The target is a polyketide cyclase / dehydrase and lipid transport protein from Actinomycetes, or possibly one domain of it.

Target sequence: MTALDLADDTFVVAPPKVLAKRLGEQAFWRKCWPQVSLDSYQDRGLEGRRWYVNGEVTGSAELWLEPYGDGTVVHLFLRADPAPDKAKPRTVDKLRKRYTIALKDAVVGLKLELEAGRPPGVGRKG

Starting minibinder sequence: SRKALLRLLYRLKELDEDVFEQYFELFQFIAEDDDEDDEDAFELLREVVAKHYAPVARARRARQ

Structure prediction before any mutation:
């Protein structure tokens, strides 16, 4: 079991296609977890995606999109370890809490954006 | 503090129970660890919840 082994499950009133696009964007992950890079190694389309994670922690992340009612349950997972010199229990606990909070923050931010009812066809960049 | 965060969470519950449940689960996750470093995590969570409070209230009004 990796030192960080976290999951987030968030329901979003949006179709899987929209979520797959947004959660596949590097900009989302740079904002969510700026201390790591995510390198996609498996694109499962509307079902989700898998990444290798490198940086402050090293391991893998996974997205699974579960259609549910009028929306989608977004399942996100991180399984990673810090460098050995950062693997002390207190340091690991701080990392786990920070990564967990950041992930929920980013996904709820996306949820609120998509559910705000933006008018169809109104784009900022045309 | 933990008390201020709980008050904010229960006010959030009045606006959107789904979003409340997401953050309350995270509060419980942090609270399970009886470590003095928990105060940094609770403050970080409070900042996140406070950031989303206005958007949640706005979204609720749009549904009414």
């Amino acid at each position: 079991m990796t030192a960080l082994d976290l999951a987030d499950d968030t329901f979003v009133v949006a179709p899987p296609k929209v979520l797959a696009k947004r959660l596949g964007e590097q900009a989302f992950w740079r904002k969510c977890w700026p201390q790591v890079s995510l390198d996609s190694y498996q694109d499962r389309g509307l079902e989700g995606r898998r990444w290798y994670v490198n940086g402050e922690v090293t391991g893998s992340a996974e997205l699974w999109l579960e259609p549910y009612g009028d929306g989608t349950v977004v399942h996100l997972f991180l399984r990673a370890d810090p460098a050995p010199d950062k693997a002390k229990p207190r340091t690991v606990d701080k990392l786990r809490k920070r990564y967990t909070i950041a992930l929920k923050d980013a996904v709820v931010g996306l949820k609120l954006e998509l559910e705000a009812g933006r008018p169809p066809g109104v784009g900022r960049k045309g | 503090s933990r008390k201020a965060l709980l008050r904010l969470l229960y006010r959030l519950k009045e606006l959107d129970e789904d979003v409340f449940e997401q953050y309350f689960e995270l509060f419980q996750f942090i609270a399970e660890d009886d470590d003095e470093d928990d105060e940094d995590a609770f403050e970080l969570l409070r900042e996140v919840v406070a950031k989303h409070y206005a958007p949640v209230a706005r979204a609720r009004r749009a549904r009414q």

All structures here are computed models, so every effect on binding is a prediction, not a measurement.

When Q22V is modeled, the complex with the target is destabilized. Gln22, in the binder's second helix, hydrogen-bonds to target Lys104. Valine still touches that lysine but has no polar group to offer it, which probably explains the setback. Binder Asp18 also loses its salt bridge to target Lys111.

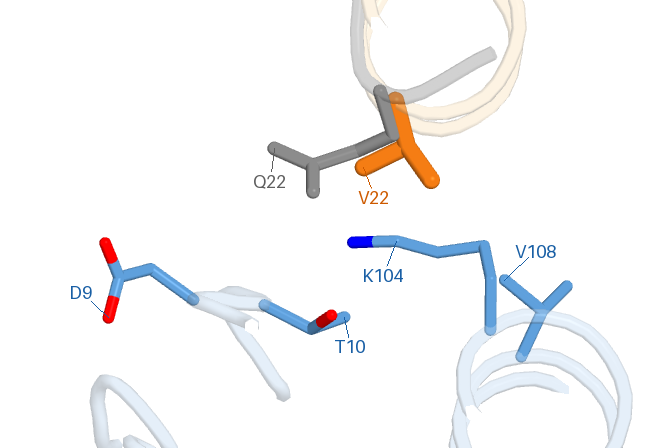
Q22V beside target Lys104 and Val108, with the old side chain gray, the new one orange and target residues blue. In every panel, a dashed line is a polar contact in that particular model; the text follows the consensus of the predictions, so the two can differ.

With D33P, predicted binding stays put. Asp33, in a binder loop, pairs with target Lys97 but lies near the like-charged target Asp93. Proline gives up both the attraction and the repulsion, which may cancel, while binder Asp38 gains a salt bridge to target Lys94.

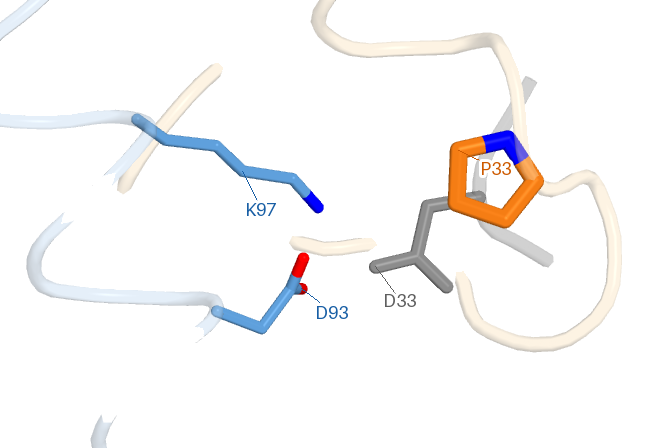
D33P with target Asp93 and Lys97.

Against the running best, still the starting design, L26K likely loses on binding. Leu26, in the binder's second helix, nestles against target Thr100, Ile101 and Lys104. Lysine forms a salt bridge with target Asp8 but leaves Ile101, suggesting that the nonpolar contact is worth more than the new charge pair.

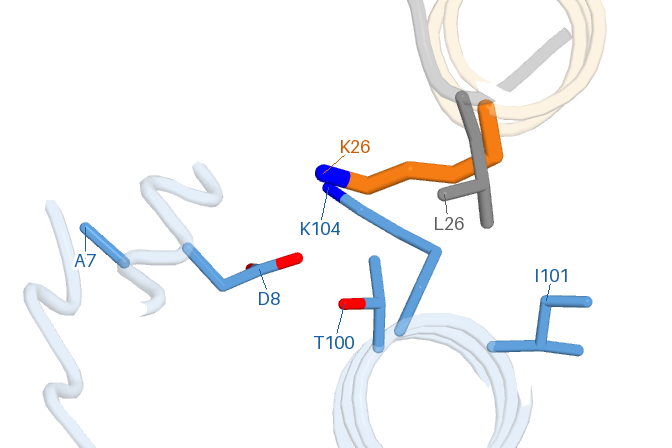
L26K among target Asp8, Thr100, Ile101 and Lys104.

Predicted affinity after F29K is essentially unchanged. Phe29, a turn further along the binder helix, rests on target Arg96 and Thr100, whereas lysine finds no lasting partner. Binder Gln22 picks up a contact with target Thr10, and the ring appears dispensable.

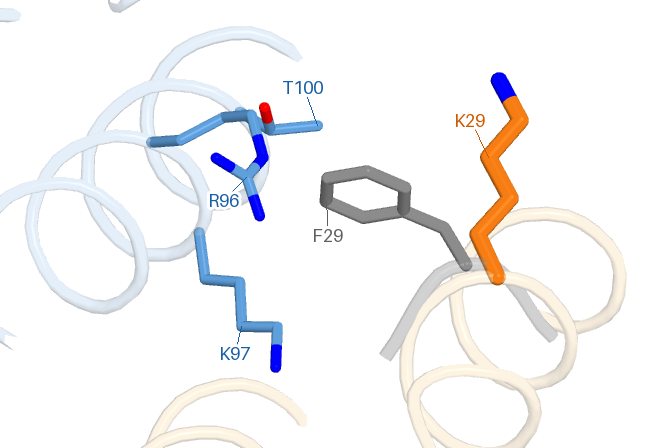
F29K near target Arg96, Lys97 and Thr100.

Versus the running best, D18T is expected to bind about equally well. Threonine at this position in the binder's second helix only grazes target Lys111, with which Asp18 forms a salt bridge. That bridge seems to add little, as is common for charge pairs exposed to water.

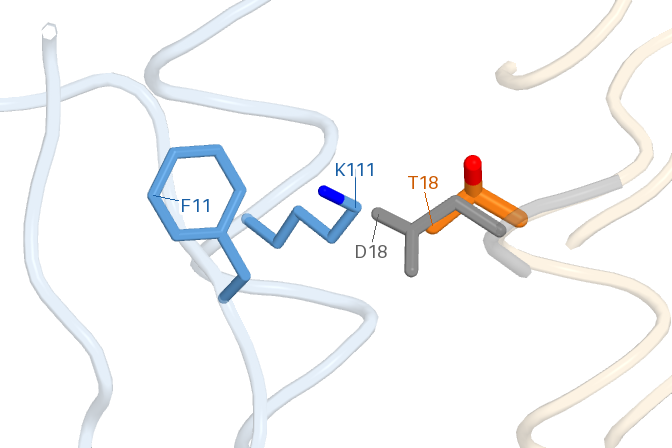
D18T beside target Phe11 and Lys111.

H52T is a predicted winner for binding the target, by a wide margin. His52, in the binder's third helix, hydrogen-bonds to target Asp105 and leans on Val108 and Leu112. Threonine merely brushes Leu112, while binder Gln22 gains contact with target Val108 and binder Asp18 sits near the like-charged target Glu115. These contacts do not readily explain so large a gain, though removing the bulky ring may let the helices settle together. This variant becomes the running best.

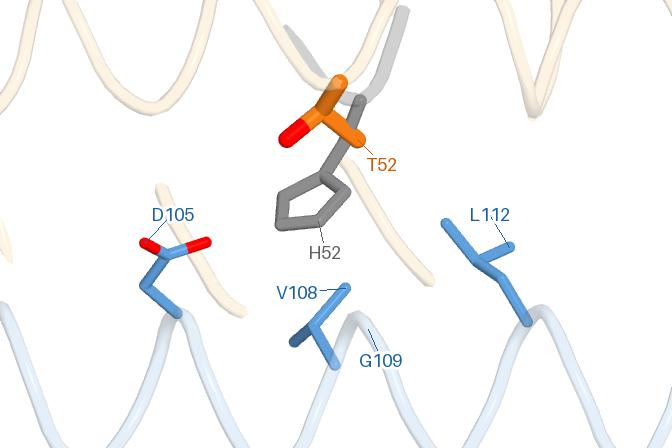
H52T facing target Asp105, Val108 and Leu112.

When Q22E is modeled, the complex is about as stable as before. Glutamate replaces the binder's hydrogen bond to target Lys104 with a salt bridge and still touches Val108. Binder Asp18 loses both its pairing with target Lys111 and its proximity to Glu115. Unlike valine, glutamate keeps a polar link to Lys104, which may be what counts.

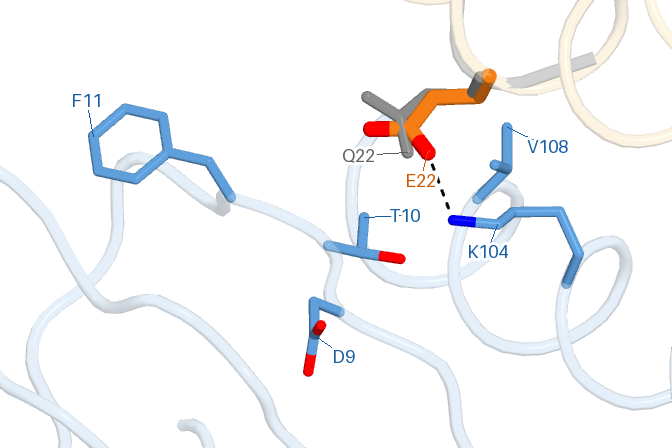
Q22E with target Thr10, Lys104 and Val108.

With K51R, computed binding holds steady. Lysine and arginine at this position in the binder's third helix each form a salt bridge with target Asp105, so either positive group seems to serve.

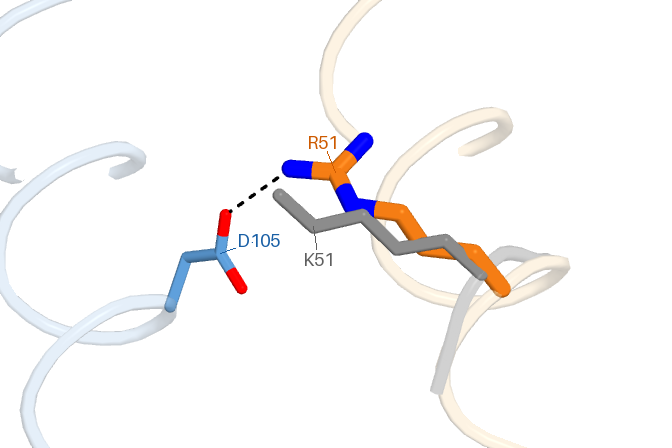
K51R opposite target Asp105.

Against the running best, Y23F likely ties on binding. In the binder's second helix, either ring lies against target Lys104 and Val108. The tyrosine hydroxyl apparently contributes little.

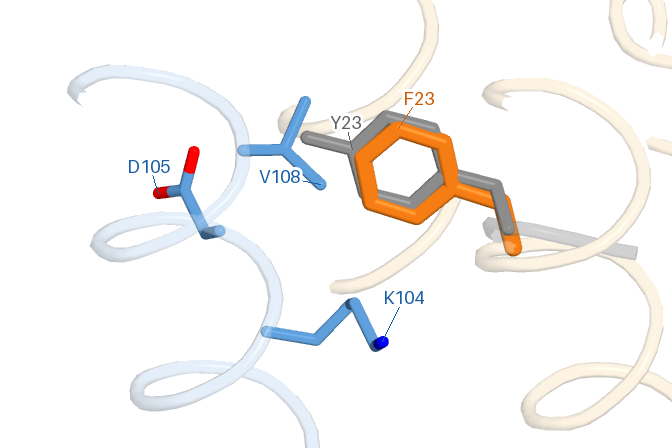
Y23F beside target Lys104, Asp105 and Val108.

Predicted affinity after V19D is sharply reduced. Val19, in the binder's second helix, sits at the edge of target Val108 and Leu112, and aspartate makes no stable contact there. Binder Asp18 loses its bridge to target Lys111 and binder Gln22 leaves target Val108, although binder Ile30 gains a backbone hydrogen bond with target Lys97. A carboxylate is costly to strip of water, so placing one beside this nonpolar patch probably unsettles its neighbors.

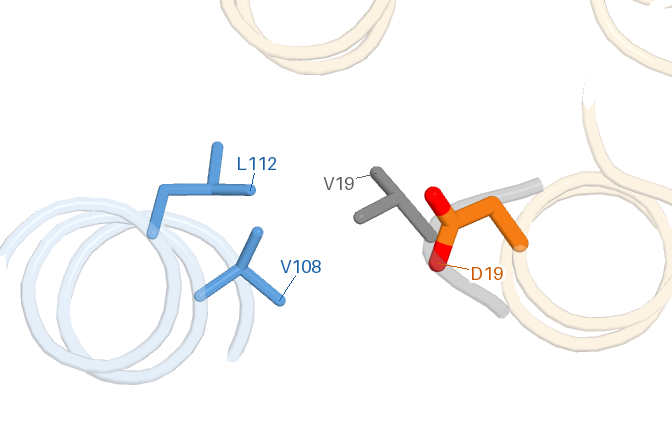
V19D next to target Val108 and Leu112.

Versus the running best, D18E is expected to bind about as well. The longer acid keeps the salt bridge to target Lys111 and avoids Glu115, and binder Leu26 gains contact with target Thr100. These adjustments bring no evident benefit.

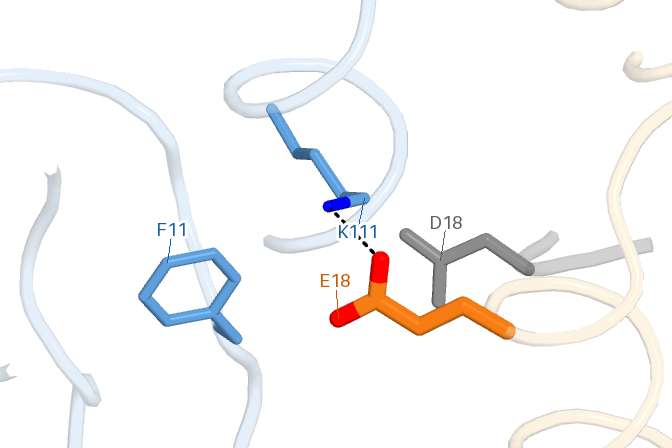
D18E with target Phe11 and Lys111.

D33S comes out as a predicted winner for binding. Serine trades the binder loop's salt bridge from position 33 to target Lys97 for a hydrogen bond, and removes a negative charge near target Asp93. Binder Asp35 gains a backbone hydrogen bond with Lys97, and binder Asp38 pairs with target Lys94. Proline also removed the charge, without benefit, so the advantage may lie in doing so while still holding Lys97. The running best now carries H52T and D33S.

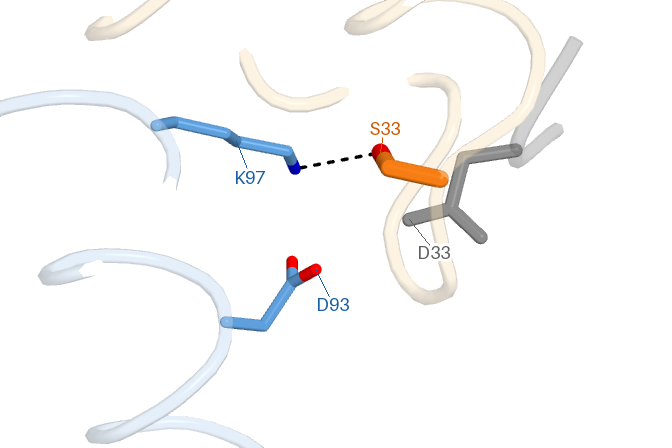
D33S near target Asp93 and Lys97.

When Q22E is modeled on this new background, the complex is essentially unaffected. Glutamate again forms a salt bridge with target Lys104, and binder Asp18 again loses its own with target Lys111. Contact with target Val108 passes from binder position 22 to Val19. Amide and acid appear interchangeable here.

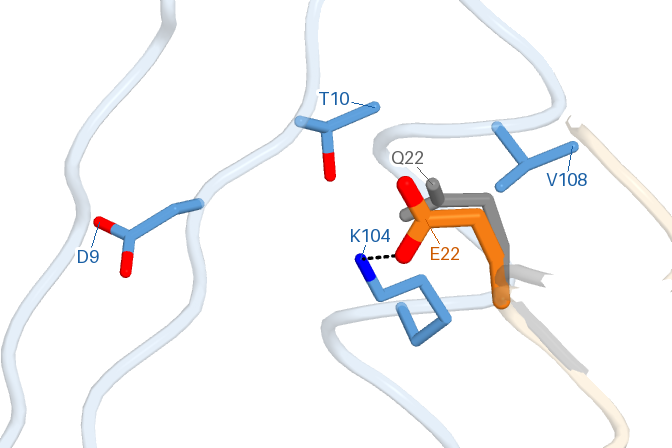
Q22E beside target Thr10, Lys104 and Val108.

With D35H, predicted binding stays about level. Asp35, in the binder loop, makes backbone hydrogen bonds with target Asp93 and Lys97. Histidine keeps hydrogen bonds to both and lies against Arg90 and Asp93, while binder Asp38 fits less closely against target Lys97. The added contact seems to bring no net return.

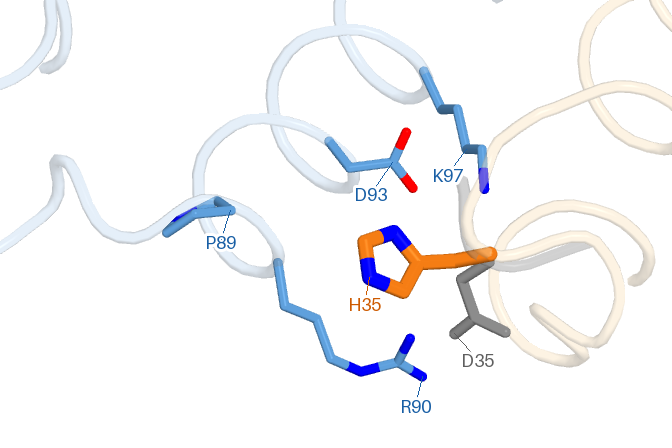
D35H with target Arg90, Asp93 and Lys97.

Against the running best, D18Y likely wins on binding. Tyrosine gives up the salt bridge to target Lys111 but lies against that residue and Phe11, and hydrogen-bonds to the Phe11 backbone in a target strand. Binder Val19 also takes over from Gln22 in contacting target Val108. Since threonine and glutamate made no difference, the gain plausibly comes from the ring's surface and the hydroxyl's reach. D18Y joins the running best.

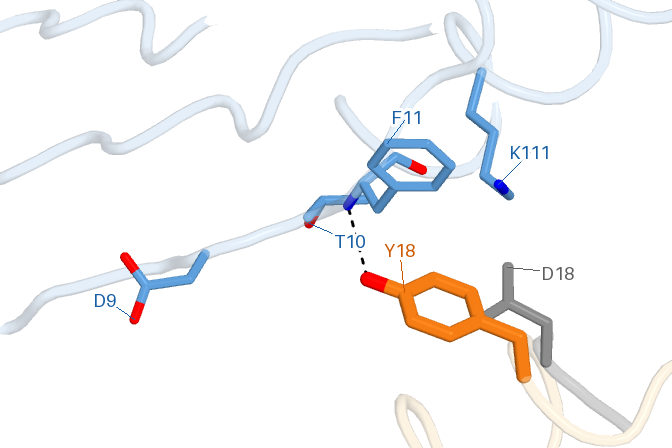
D18Y beside target Thr10, Phe11 and Lys111.

Predicted affinity after R58E is roughly unchanged. Arg58, late in the binder's third helix, sits near the like-charged Arg118 in a target loop. Glutamate forms salt bridges with target Arg118 and Arg124, but these peripheral pairs may be too exposed to matter.

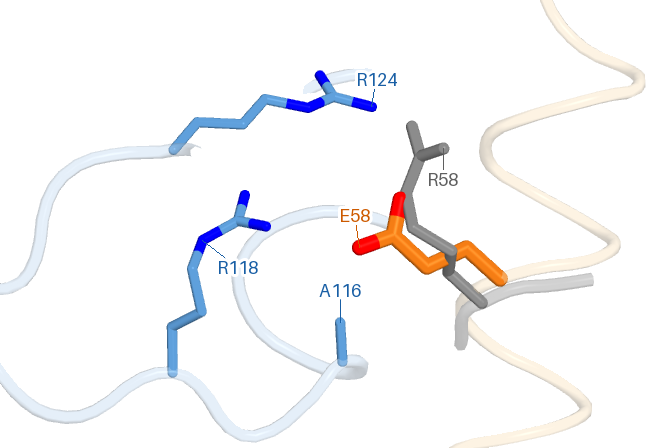
R58E near target Arg118 and Arg124.

Versus the running best, L26W is expected to bind far worse. Tryptophan touches target Ile101 and Lys104, as leucine does, but the whole binder shifts. Binder Phe29 leaves target Arg96, and binder Ile30 leaves target Ile101. The ring is probably too large for this central site, which seems sensitive to size as well as charge.

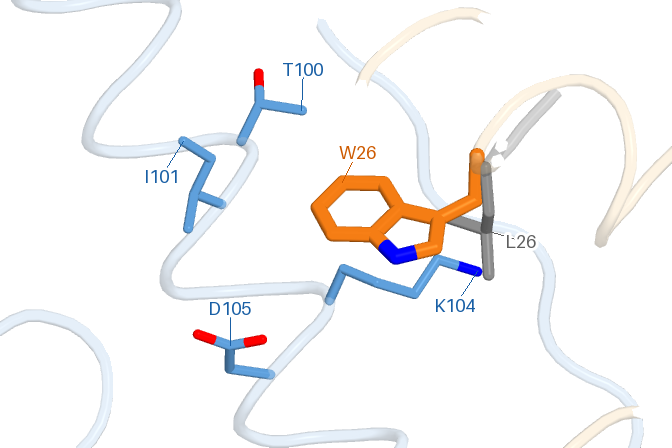
L26W with target Thr100, Ile101 and Lys104, the old binder laid onto the new pose.

V48A is predicted to be neutral for binding the target. In the binder's third helix, alanine touches target Asp105 just as valine does. Binder Tyr23 trades its contact with target Lys104 for a hydrogen bond to Asp105, while binder Gln22 and Leu26 reach target Val108 and Thr100. The neighbors may compensate for the smaller side chain.

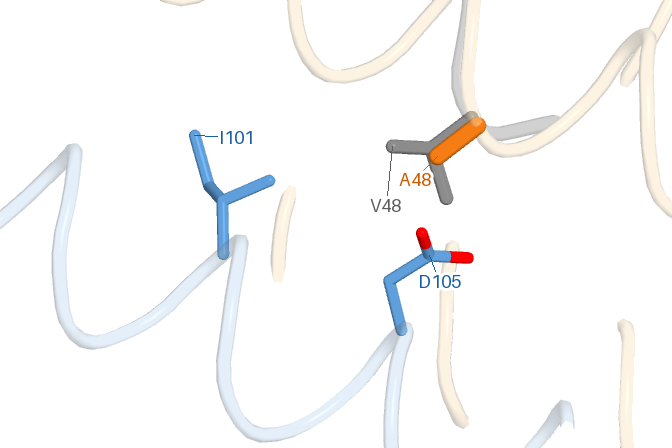
V48A beside target Ile101 and Asp105.

The best design overall carries H52T, D33S and D18Y. Its interface is modeled with confidence, and it is predicted to bind far better than the starting design.

Final sequence: SRKALLRLLYRLKELDEYVFEQYFELFQFIAESDDEDDEDAFELLREVVAKTYAPVARARRARQ

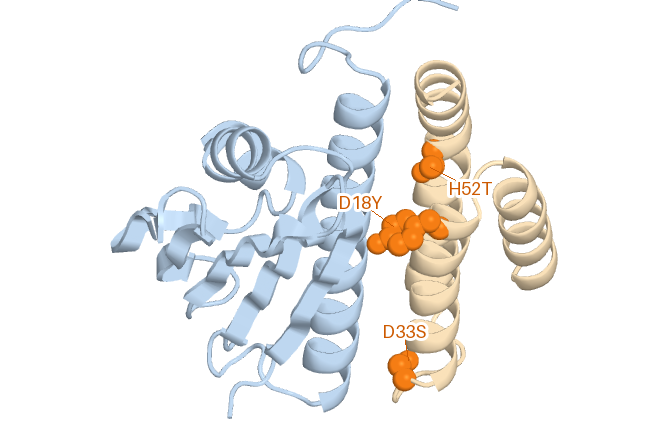
The whole final complex, with the target pale blue, the binder pale orange and the side chains that differ from the start as orange spheres.

The predictions favor a binder that covers the nonpolar residues Ile101, Val108 and Leu112 along the target's helix. Binder Leu26, Ile30 and Leu44 meet Ile101, Val19 and Tyr23 meet Val108, and Pro55 and Val56 meet Leu112. Of these, position 26 appears to need a moderately sized nonpolar side chain and position 19 an uncharged one, while either tyrosine or phenylalanine serves at 23. Nearby, at binder position 52, the small threonine is strongly preferred to histidine.

Around this core, the models favor tyrosine at binder position 18 to reach target Phe11, glutamine or glutamate at 22 for target Lys104, and serine at 33 to hold target Lys97 without placing a charge beside Asp93. Either lysine or arginine at binder position 51 pairs with target Asp105, and positions 29, 35, 48 and 58 tolerate the changes tried. The predictions argue against charge or excess bulk at binder position 26, an acid at 19 and the loss of the polar group at 22. They also caution against relying on salt bridges alone, since no change that gives the new side chain one improves computed binding.